# Antibody Fv variants against a putative bacterial pterin-4-alpha-carbinolamine dehydratase

The Fv covers a patch of aromatic and aliphatic side chains where a helix, a strand and the C-terminus of the target come together, bordered by a charged loop. That target is a putative pterin-4-alpha-carbinolamine dehydratase from bacteria. All structures and binding outcomes described here are computed, not measured.

Target sequence: MGRPGEGDGQEDAVARGLGAHDPALVPAVSQLEDTEITAELARTPGWKRSGQAIERLYRFRDFQEAMVFVNWVAAIAERANHHPDVTIRYNEVTISVWTHSDGGLTAKDFTLARWIDAL

Starting Fv: VH: EVQLVESGGGLVQPGGSLRLSCAASGFVFEISKMNWVRQAPGKGLEWVGEIRNIDDSYTTHYAESVKGRFTISRDDSKNSLYLQMNSLKTEDTAVYYCARSRSFVGEVFGSRRALDPWGQGTTVTVSS VL: DIVMTQTPLSLSVTPGQPASISCKSSQSLVDSDGDTDLNWVLQKPGQSPQRLIYEVSNRSSGVPDRFSGSGSGTDFTLKISRVEAEDVGVYYCMQGYTLRTFGQGTKLEIK

This is the structural model for those sequences.
């Protein structure tokens, strides 16, 4: 089910065949370049690049406050349909975000980070 | 960008009523606690009241100077905060600001009691 | 009701010189969690108020380090180590321990 485009956009889906979705012809264009990542990190102070992901540590007064925060992060993630890795160590929460389907960082990761910091 | 925009100010006679609105964007409104603060011409800041979030059952609190006359409400589905002002007095003449308080403490959030951000204000003039 | 008393109410400072503003509360602002609910707010001419310092000494994002807050219990101080032209405005302390109350404000001017 391609997207319901207006017009008749997808005539040459193939050919031969090839589907319009040949993996070799669909590069990871949604992955950000290093310069773009640097710019995005400048707009998300406190987040740092860690391997394939960006992550941030949050420290709360106690376990209960940490769990309230995590539940709101879950709500944001569900609305965005984009989910972080969450590590909870008593009053410390580490949020780690990356885009598994693209194997790296995309704009979705930074958008989620900004909404988490907007709680 | 985190933003608060007040509206609904105007000229009203003593004993009249007026409803102010505050539109919020750029943050998670429904977890935030919201406040009204006013500033009479040439005077300092005076806190008017607060409304808490759903986790606190939308509890409200008011300054004694407005208790019984002003009602704060919110609509989380519209990212909007309201101030209903009844039985207005000339002493209620002021610029009215909405301001957010956060629900978490820390570098990103600040404190639960500080007010950040503030809107640009809307002017209410109560005179004959 | 907690009364917040600021001194001085007006301050005229030569650029580059320090400034100090005192704020005294009528009761302790230390809450049951051990946090001290004292904040500083700046209103520049023609602008809305903005958070400057929260919980006594923590600067808001973008606030230069020449601003510092200190104090405990009932006595608090805001210091500007070297006043600049952009620092003009009215400074308010605000308690958040029970509801909220502002001090009277301290108007800072450049001489």
């Amino acid at each position: 089910m391609g997207r319901p485009g207006e017009g008749d956009g997808q005539e040459d889906a193939v050919a031969r065949g090839l589907g319009a979705h040949d993996p070799a012809l669909v590069p990871a264009v949604s992955q950000l370049e290093d310069t773009e990542i640097t710019a995005e990190l400048a707009r998300t102070p406190g987040w740092k690049r860690s391997g394939q992901a960006i992550e941030r540590l949050y420290r709360f007064r106690d376990f209960q406050e940490a769990m309230v925060f995590v539940n709101w992060v879950a709500a944001i993630a569900e609305r965005a349909n984009h989910h972080p890795d969450v590590t909870i160590r008593y009053n410390e929460v580490t949020i780690s975000v990356w885009t598994h389907s693209d194997g790296g960082l995309t704009a979705k990761d930074f958008t989620l980070a900004r909404w988490i910091d907007a709680l | 960008e985190v933003q608060l925009v007040e509206s609904g100010g105007g000229l009203v006679q003593p004993g009249g009523s007026l409803r102010l609105s505050c539109a919020a964007s750029g943050f998670v409104f429904e977890i935030s606690k919201m406040n009204w603060v006013r500033q009479a011409p040439g005077k300092g800041l005076e806190w008017v009241g607060e409304i808490r979030n759903i986790d606190d059952s939308y509890t409200t609190h008011y300054a004694e100077s407005v208790k019984g006359r002003f009602t704060i409400s919110r609509d989380d589905s519209k990212n909007s905060l309201y101030l209903q002002m009844n039985s207005l007095k000339t002493e209620d003449t002021a610029v009215y600001y909405c301001a957010r308080s956060r629900s978490f403490v820390g570098e990103v959030f600040g404190s639960r009691r500080a007010l950040d951000p503030w809107g640009q204000g809307t002017t209410v003039t109560v005179s004959s | 009701d907690i009364v917040m008393t600021q001194t001085p109410l007006s301050l005229s400072v030569t650029p580059g010189q320090p400034a100090s503003i005192s704020c005294k509360s009528s009761q302790s602002l230390v809450d049951s969690d051990g946090d001290t609910d004292l904040n500083w707010v700046l209103q520049k001419p023609g602008q809305s108020p903005q958070r400057l310092i929260y919980e006594v000494s923590n600067r808001s994002s973008g606030v230069p380090d020449r601003f510092s807050g200190s104090g405990s219990g009932t006595d608090f101080t805001l210091k500007i180590s070297r006043v600049e032209a952009e620092d003009v405005g009215v400074y308010y302390c605000m308690q958040g321990y029970t509801l909220r109350t502002f001090g009277q404000g301290t108007k800072l001017e450049i001489k």

Binder residues carry H: or L: for the heavy or light chain, and unprefixed residues belong to the target. Numbering is sequential along each chain, not by antibody convention. Each variant is built on and compared with the incumbent, the best design so far.

## H:p.Phe104Leu and L:p.Asp35Tyr

Together, H:p.Phe104Leu and L:p.Asp35Tyr rank worse than the starting design. Beforehand, H:Phe104 in CDR-H3 nestles among Phe60, Glu65, Val68, Phe69 and Leu119, while L:Asp35 in CDR-L1 has no consistent partner. The variant cannot be placed reliably. Leucine may underfill the hydrophobic site, but the two effects cannot be separated here.

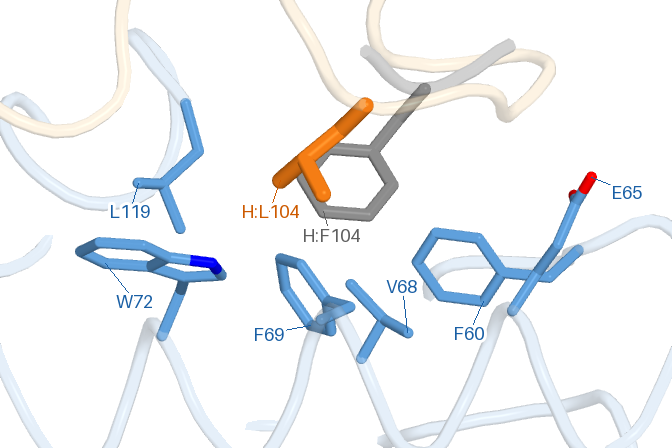
H:p.Phe104Leu beside Phe60, Val68 and Phe69, with the old side chain gray, the new one orange and target residues blue. The close-ups each come from a single predicted structure, whose polar contacts are dashed; the description keeps to bonds found in a majority of the models.

## H:p.Glu30Asp and H:p.Phe109Val

The pairing of H:p.Glu30Asp with H:p.Phe109Val underperforms in silico. In the incumbent, H:Glu30 of CDR-H1 lies against Trp72 and forms a salt bridge with Arg79, and H:Phe109 of CDR-H3 meets Tyr58, Phe69 and Leu119. Both replacements are shorter and plausibly fall short of these partners, although the variant's binding geometry is too uncertain to tell.

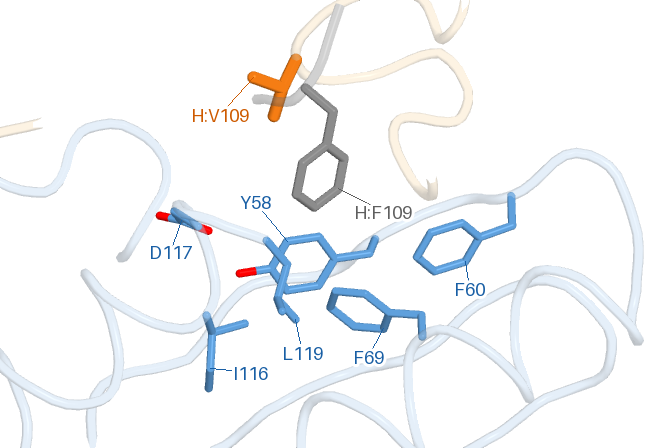
H:p.Phe109Val, superposed on the earlier pose, near Tyr58, Phe69 and Leu119.

## H:p.Asp55Leu and L:p.Asp33Glu

For H:p.Asp55Leu with L:p.Asp33Glu, the predicted effect is negative. H:Asp55 in CDR-H2 hydrogen-bonds to Trp72, and L:Asp33 in CDR-L1 rests against Arg61 in a salt bridge. No dependable complex emerges for the variant. A leucine side chain cannot make that hydrogen bond, and glutamate moves the charge outward, so either could contribute.

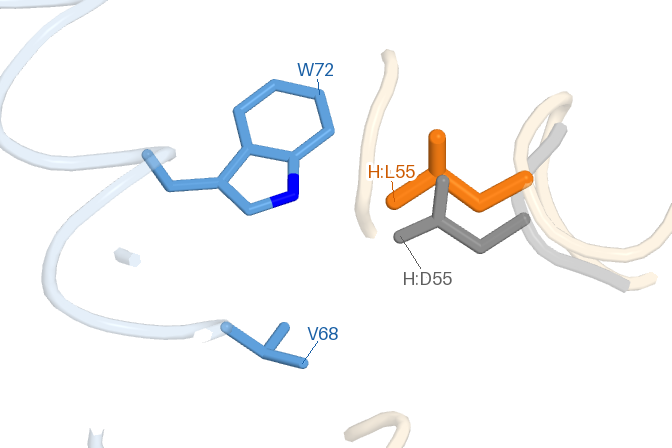
H:p.Asp55Leu, superposed on the earlier pose, with Val68 and Trp72.

## L:p.Asp33Tyr

L:p.Asp33Tyr is predicted to be beneficial and gives the new incumbent. Tyrosine surrenders the salt bridge to Arg61 but still lies against that residue, and it adds a hydrogen bond to Asp62. Elsewhere, H:Phe104 loses contact with Leu119. A neutral ring with a hydroxyl probably suits these adjacent, oppositely charged loop residues better than a carboxylate does.

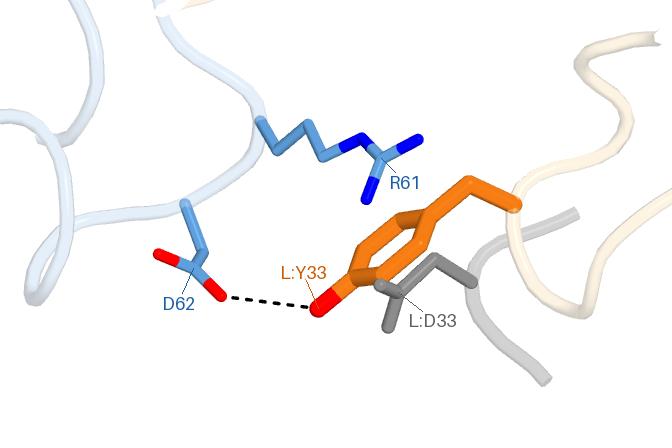
L:p.Asp33Tyr next to Arg61 and Asp62.

## H:p.Phe104Ala

H:p.Phe104Ala ranks worse than the incumbent, which now carries L:Tyr33. Where the ring reaches Phe60, Glu65, Val68 and Phe69, the methyl group reaches only Val68. The Fv also shifts, and H:Val108 comes away from Asp117. This suggests that the phenylalanine both fills the site and helps seat the loop.

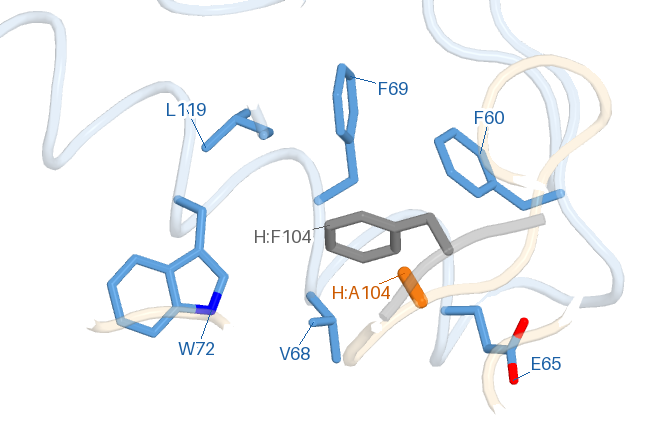
H:p.Phe104Ala amid Phe60, Glu65, Val68 and Phe69.

## H:p.Phe104His

H:p.Phe104His is computed to be unfavorable. Histidine only grazes Phe60, Glu65, Phe69 and Leu119. H:Val105 gains contact with Arg61, and H:Glu107 gains a backbone hydrogen bond and a salt bridge with Arg59, but H:Arg102 and H:Val108 both let go of Asp117. A smaller, polar ring seems a poor substitute for phenylalanine in such greasy surroundings.

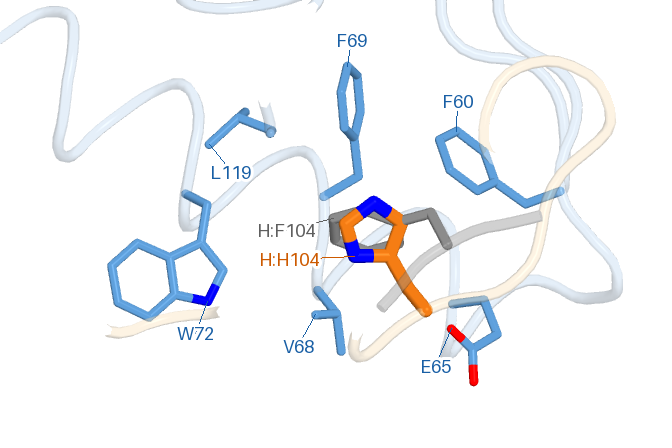
H:p.Phe104His with Phe60, Glu65, Phe69 and Leu119.

## H:p.Ser103Tyr

H:p.Ser103Tyr is predicted to be roughly neutral, so the incumbent stands. The CDR-H3 serine skims Glu65, whereas tyrosine leans on Val68. The contacts do not explain why this added packing brings no clear benefit.

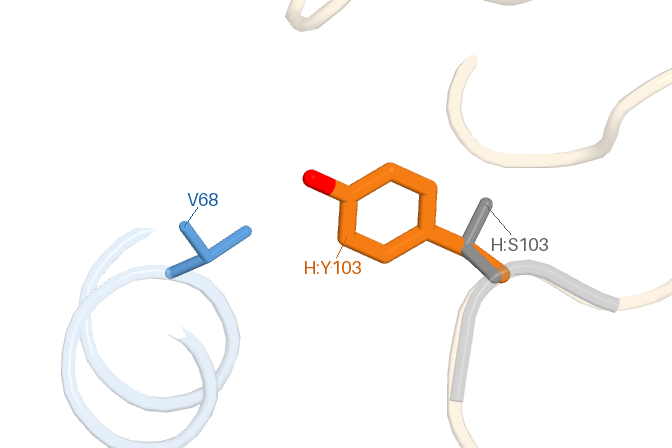
H:p.Ser103Tyr near Val68, with the old binder superposed on the new pose.

## L:p.Asp31Asn

With L:p.Asp31Asn, the design underperforms in silico. The CDR-L1 aspartate forms a salt bridge with Arg61, while asparagine finds no lasting partner. Because the two are nearly the same shape, the missing charge is the likely cause. Contacts gained by H:Val28 with Ile76 and by H:Phe104 with Leu119 do not make up the difference.

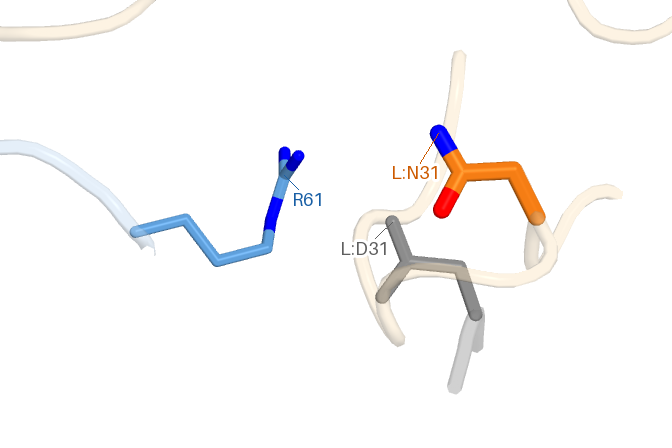
L:p.Asp31Asn beside Arg61.

## H:p.Phe104Lys and L:p.Asp31Glu

Combining H:p.Phe104Lys and L:p.Asp31Glu has a strongly negative predicted effect. The incumbent's ring sits among Phe60, Glu65, Val68 and Phe69, and its aspartate pairs with Arg61; the variant has no trustworthy placement. Introducing a charge into the hydrophobic site looks the more damaging change, though the longer acid may also matter.

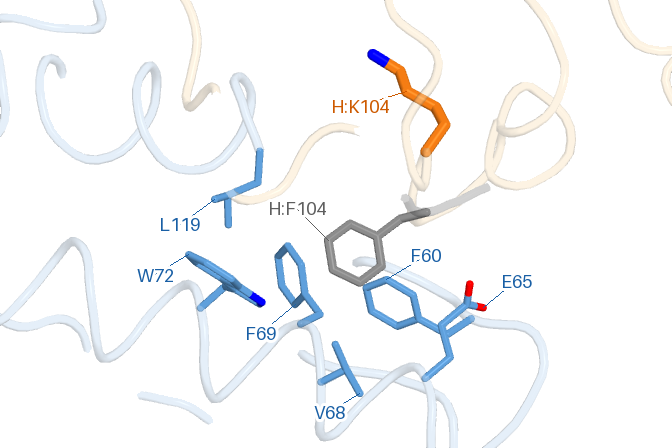
H:p.Phe104Lys, superposed on the earlier pose, among Phe60, Val68 and Phe69.

## H:p.Val28Leu and H:p.Glu107Arg

The variant bearing H:p.Val28Leu and H:p.Glu107Arg ranks far worse. H:Val28 in CDR-H1 contacts Leu119, and H:Glu107 in CDR-H3 brushes Arg56. Where the replacements would sit is unresolved. Leucine might crowd the target's C-terminus, and the new arginine might repel Arg56, but neither substitution is tested alone.

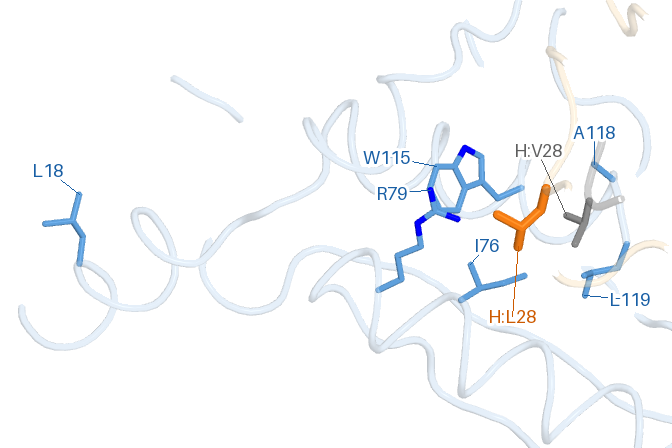
H:p.Val28Leu with Ile76, Trp115, Ala118 and Leu119.

## H:p.Gly26Phe

H:p.Gly26Phe leaves the ranking essentially unchanged and is not kept. The CDR-H1 glycine is only just in reach of Gly17, and phenylalanine makes glancing contact with Ala20, Trp115 and Ala118, while H:Val28 picks up Trp72. The ring apparently stays too peripheral to contribute much.

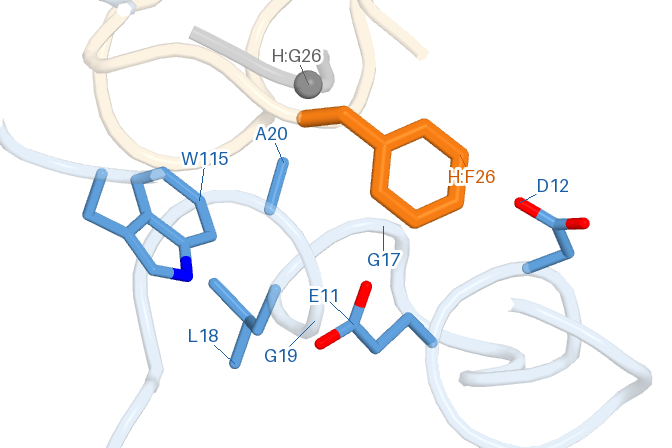
H:p.Gly26Phe near Gly17, Ala20 and Trp115.

## L:p.Asp35Tyr

On its own, L:p.Asp35Tyr is predicted to be deleterious. Although unengaged in the starting design, L:Asp35 forms a salt bridge with Arg61 in the incumbent, and tyrosine replaces this with simple packing. Unlike L:Tyr33, it gains no hydrogen bond in exchange, which may be why the same chemical swap fares differently here.

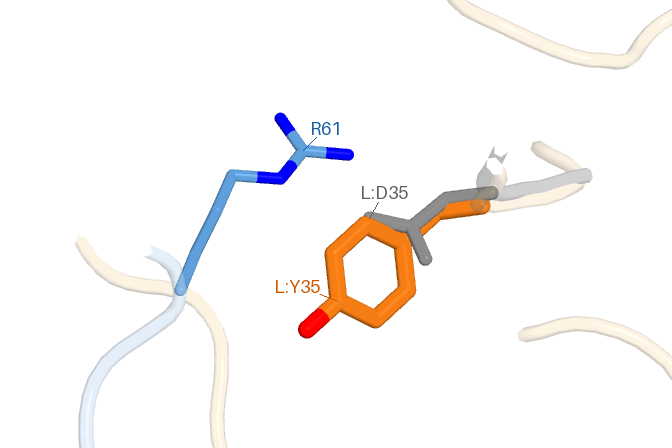
L:p.Asp35Tyr beside Arg61, with the old binder superposed on the new pose.

## H:p.Arg102Ser

H:p.Arg102Ser is computed to be unfavorable. The CDR-H3 arginine hydrogen-bonds to the backbone of Asp117 and Leu119, whereas serine makes no persistent contact. H:Phe104 also loses Glu65, while H:Val28 gains Trp72. Serine is presumably too short to reach the main chain at the target's C-terminus.

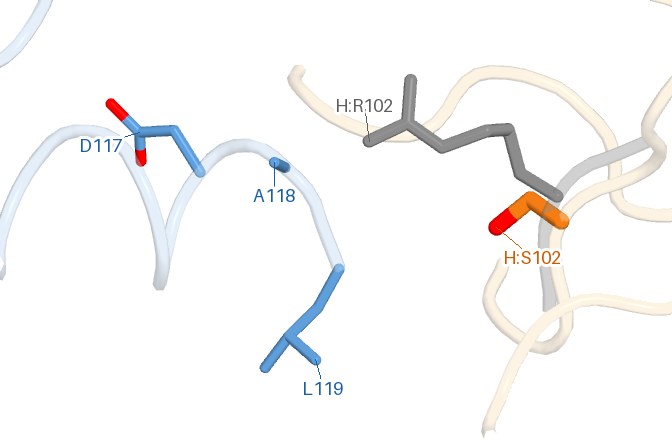
H:p.Arg102Ser with Asp117, Ala118 and Leu119.

## H:p.Val105Ser

H:p.Val105Ser outperforms the incumbent in silico by a wide margin and is carried forward. Valine at this CDR-H3 position lightly touches Arg59, Arg61 and Glu65, and serine is similarly tenuous against Arg59 and Glu65, so the contacts do not account for the size of the gain. One possibility is that a small polar residue is more comfortable along this charged rim.

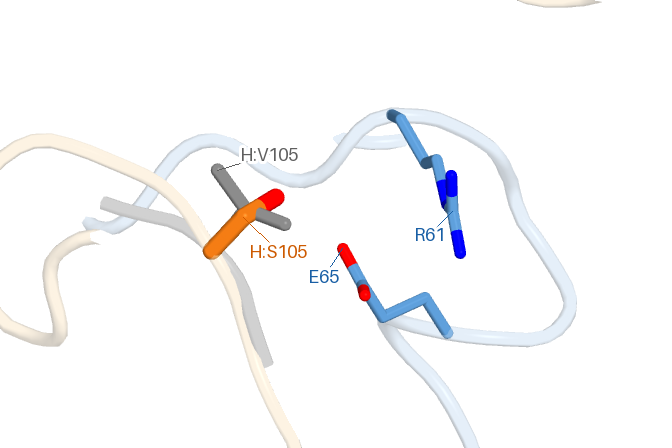
H:p.Val105Ser near Arg61 and Glu65.

## H:p.Phe29Tyr and H:p.Ile31Ala

The predicted effect of H:p.Phe29Tyr with H:p.Ile31Ala is positive, and both CDR-H1 substitutions join the incumbent. H:Phe29 has a marginal contact with Gly17, and tyrosine has no stable one. H:Ile31 meets Trp72 and Leu119, of which alanine retains Trp72.

Meanwhile, H:Phe104 trades Glu65 for Trp72 and Leu119, and the H:Ser105 backbone gains a hydrogen bond to Glu65. Trimming the isoleucine may let the phenylalanine settle further into the hydrophobic patch, but the credit belongs to the pair.

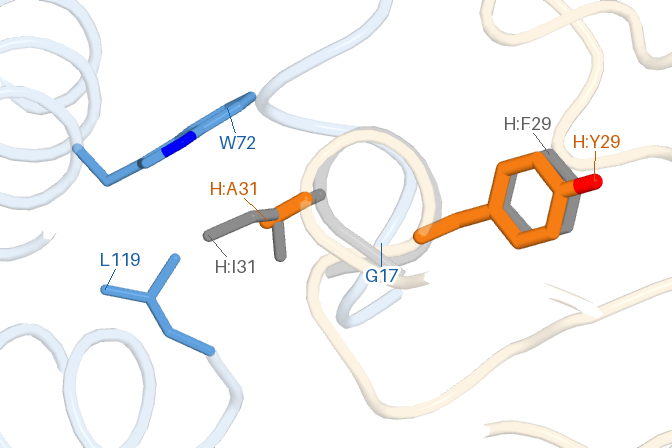
H:p.Ile31Ala and H:p.Phe29Tyr with Gly17, Trp72 and Leu119.

## H:p.Gly26Pro

H:p.Gly26Pro ranks worse and is dropped. Glycine now grazes Ala118, while proline has no regular partner. H:Val28 loses its backbone hydrogen bond with Ala118, and L:Tyr33 its packing against Asp62, although H:Val28 gains Ile76 and H:Arg100 hydrogen-bonds to the Ala118 backbone. Proline's restricted geometry may disturb the main-chain pairing of CDR-H1.

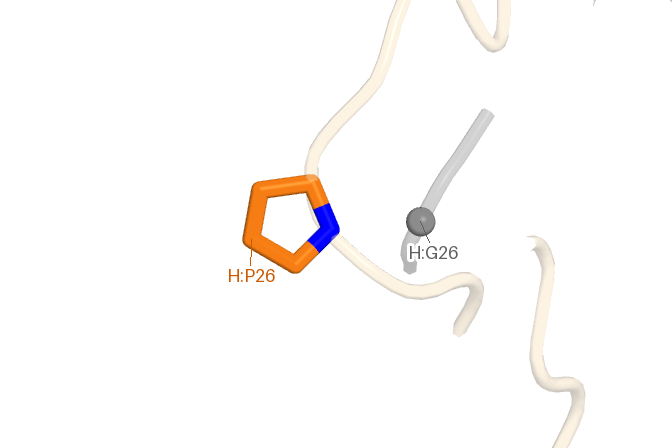
H:p.Gly26Pro, with the old binder superposed on the new pose and no target residue close enough to draw.

## The resulting Fv

The best design overall carries L:p.Asp33Tyr, H:p.Val105Ser, H:p.Phe29Tyr and H:p.Ile31Ala. It ranks far better than the start, and its interface is predicted with confidence.

Final Fv: VH: EVQLVESGGGLVQPGGSLRLSCAASGFVYEASKMNWVRQAPGKGLEWVGEIRNIDDSYTTHYAESVKGRFTISRDDSKNSLYLQMNSLKTEDTAVYYCARSRSFSGEVFGSRRALDPWGQGTTVTVSS VL: DIVMTQTPLSLSVTPGQPASISCKSSQSLVDSYGDTDLNWVLQKPGQSPQRLIYEVSNRSSGVPDRFSGSGSGTDFTLKISRVEAEDVGVYYCMQGYTLRTFGQGTKLEIK

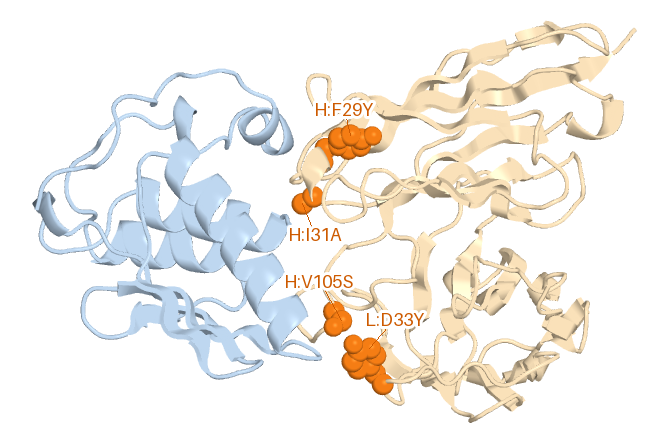
The whole final complex, with the target pale blue, the binder pale orange and side chains that differ from the start as orange spheres.

## What this target wants from a binder

The predictions favor an aromatic core supplied by CDR-H3. H:Phe104 covers Phe60, Val68, Phe69, Trp72 and Leu119, and H:Phe109 and H:Val108 extend the cover toward Tyr58. Around this core, H:Val28 and the long donor H:Arg102 hold the C-terminal backbone, while H:Glu30, a small H:Ala31, H:Ile54 and the acceptor H:Asp55 surround Trp72.

At the charged rim, they favor a small polar H:Ser105, which ends up hydrogen-bonded to Glu65, also the salt-bridge partner of H:Arg112. CDR-L1 does best with L:Tyr33 spanning Arg61 and Asp62, and with the acids L:Asp31 and L:Asp35 retained.

The predictions argue against small or polar replacements for H:Phe104, shortening H:Arg102, neutralizing either of those light-chain acids, and proline in place of H:Gly26. Extra aromatic bulk at H:Gly26 or H:Ser103 offers no clear computed advantage.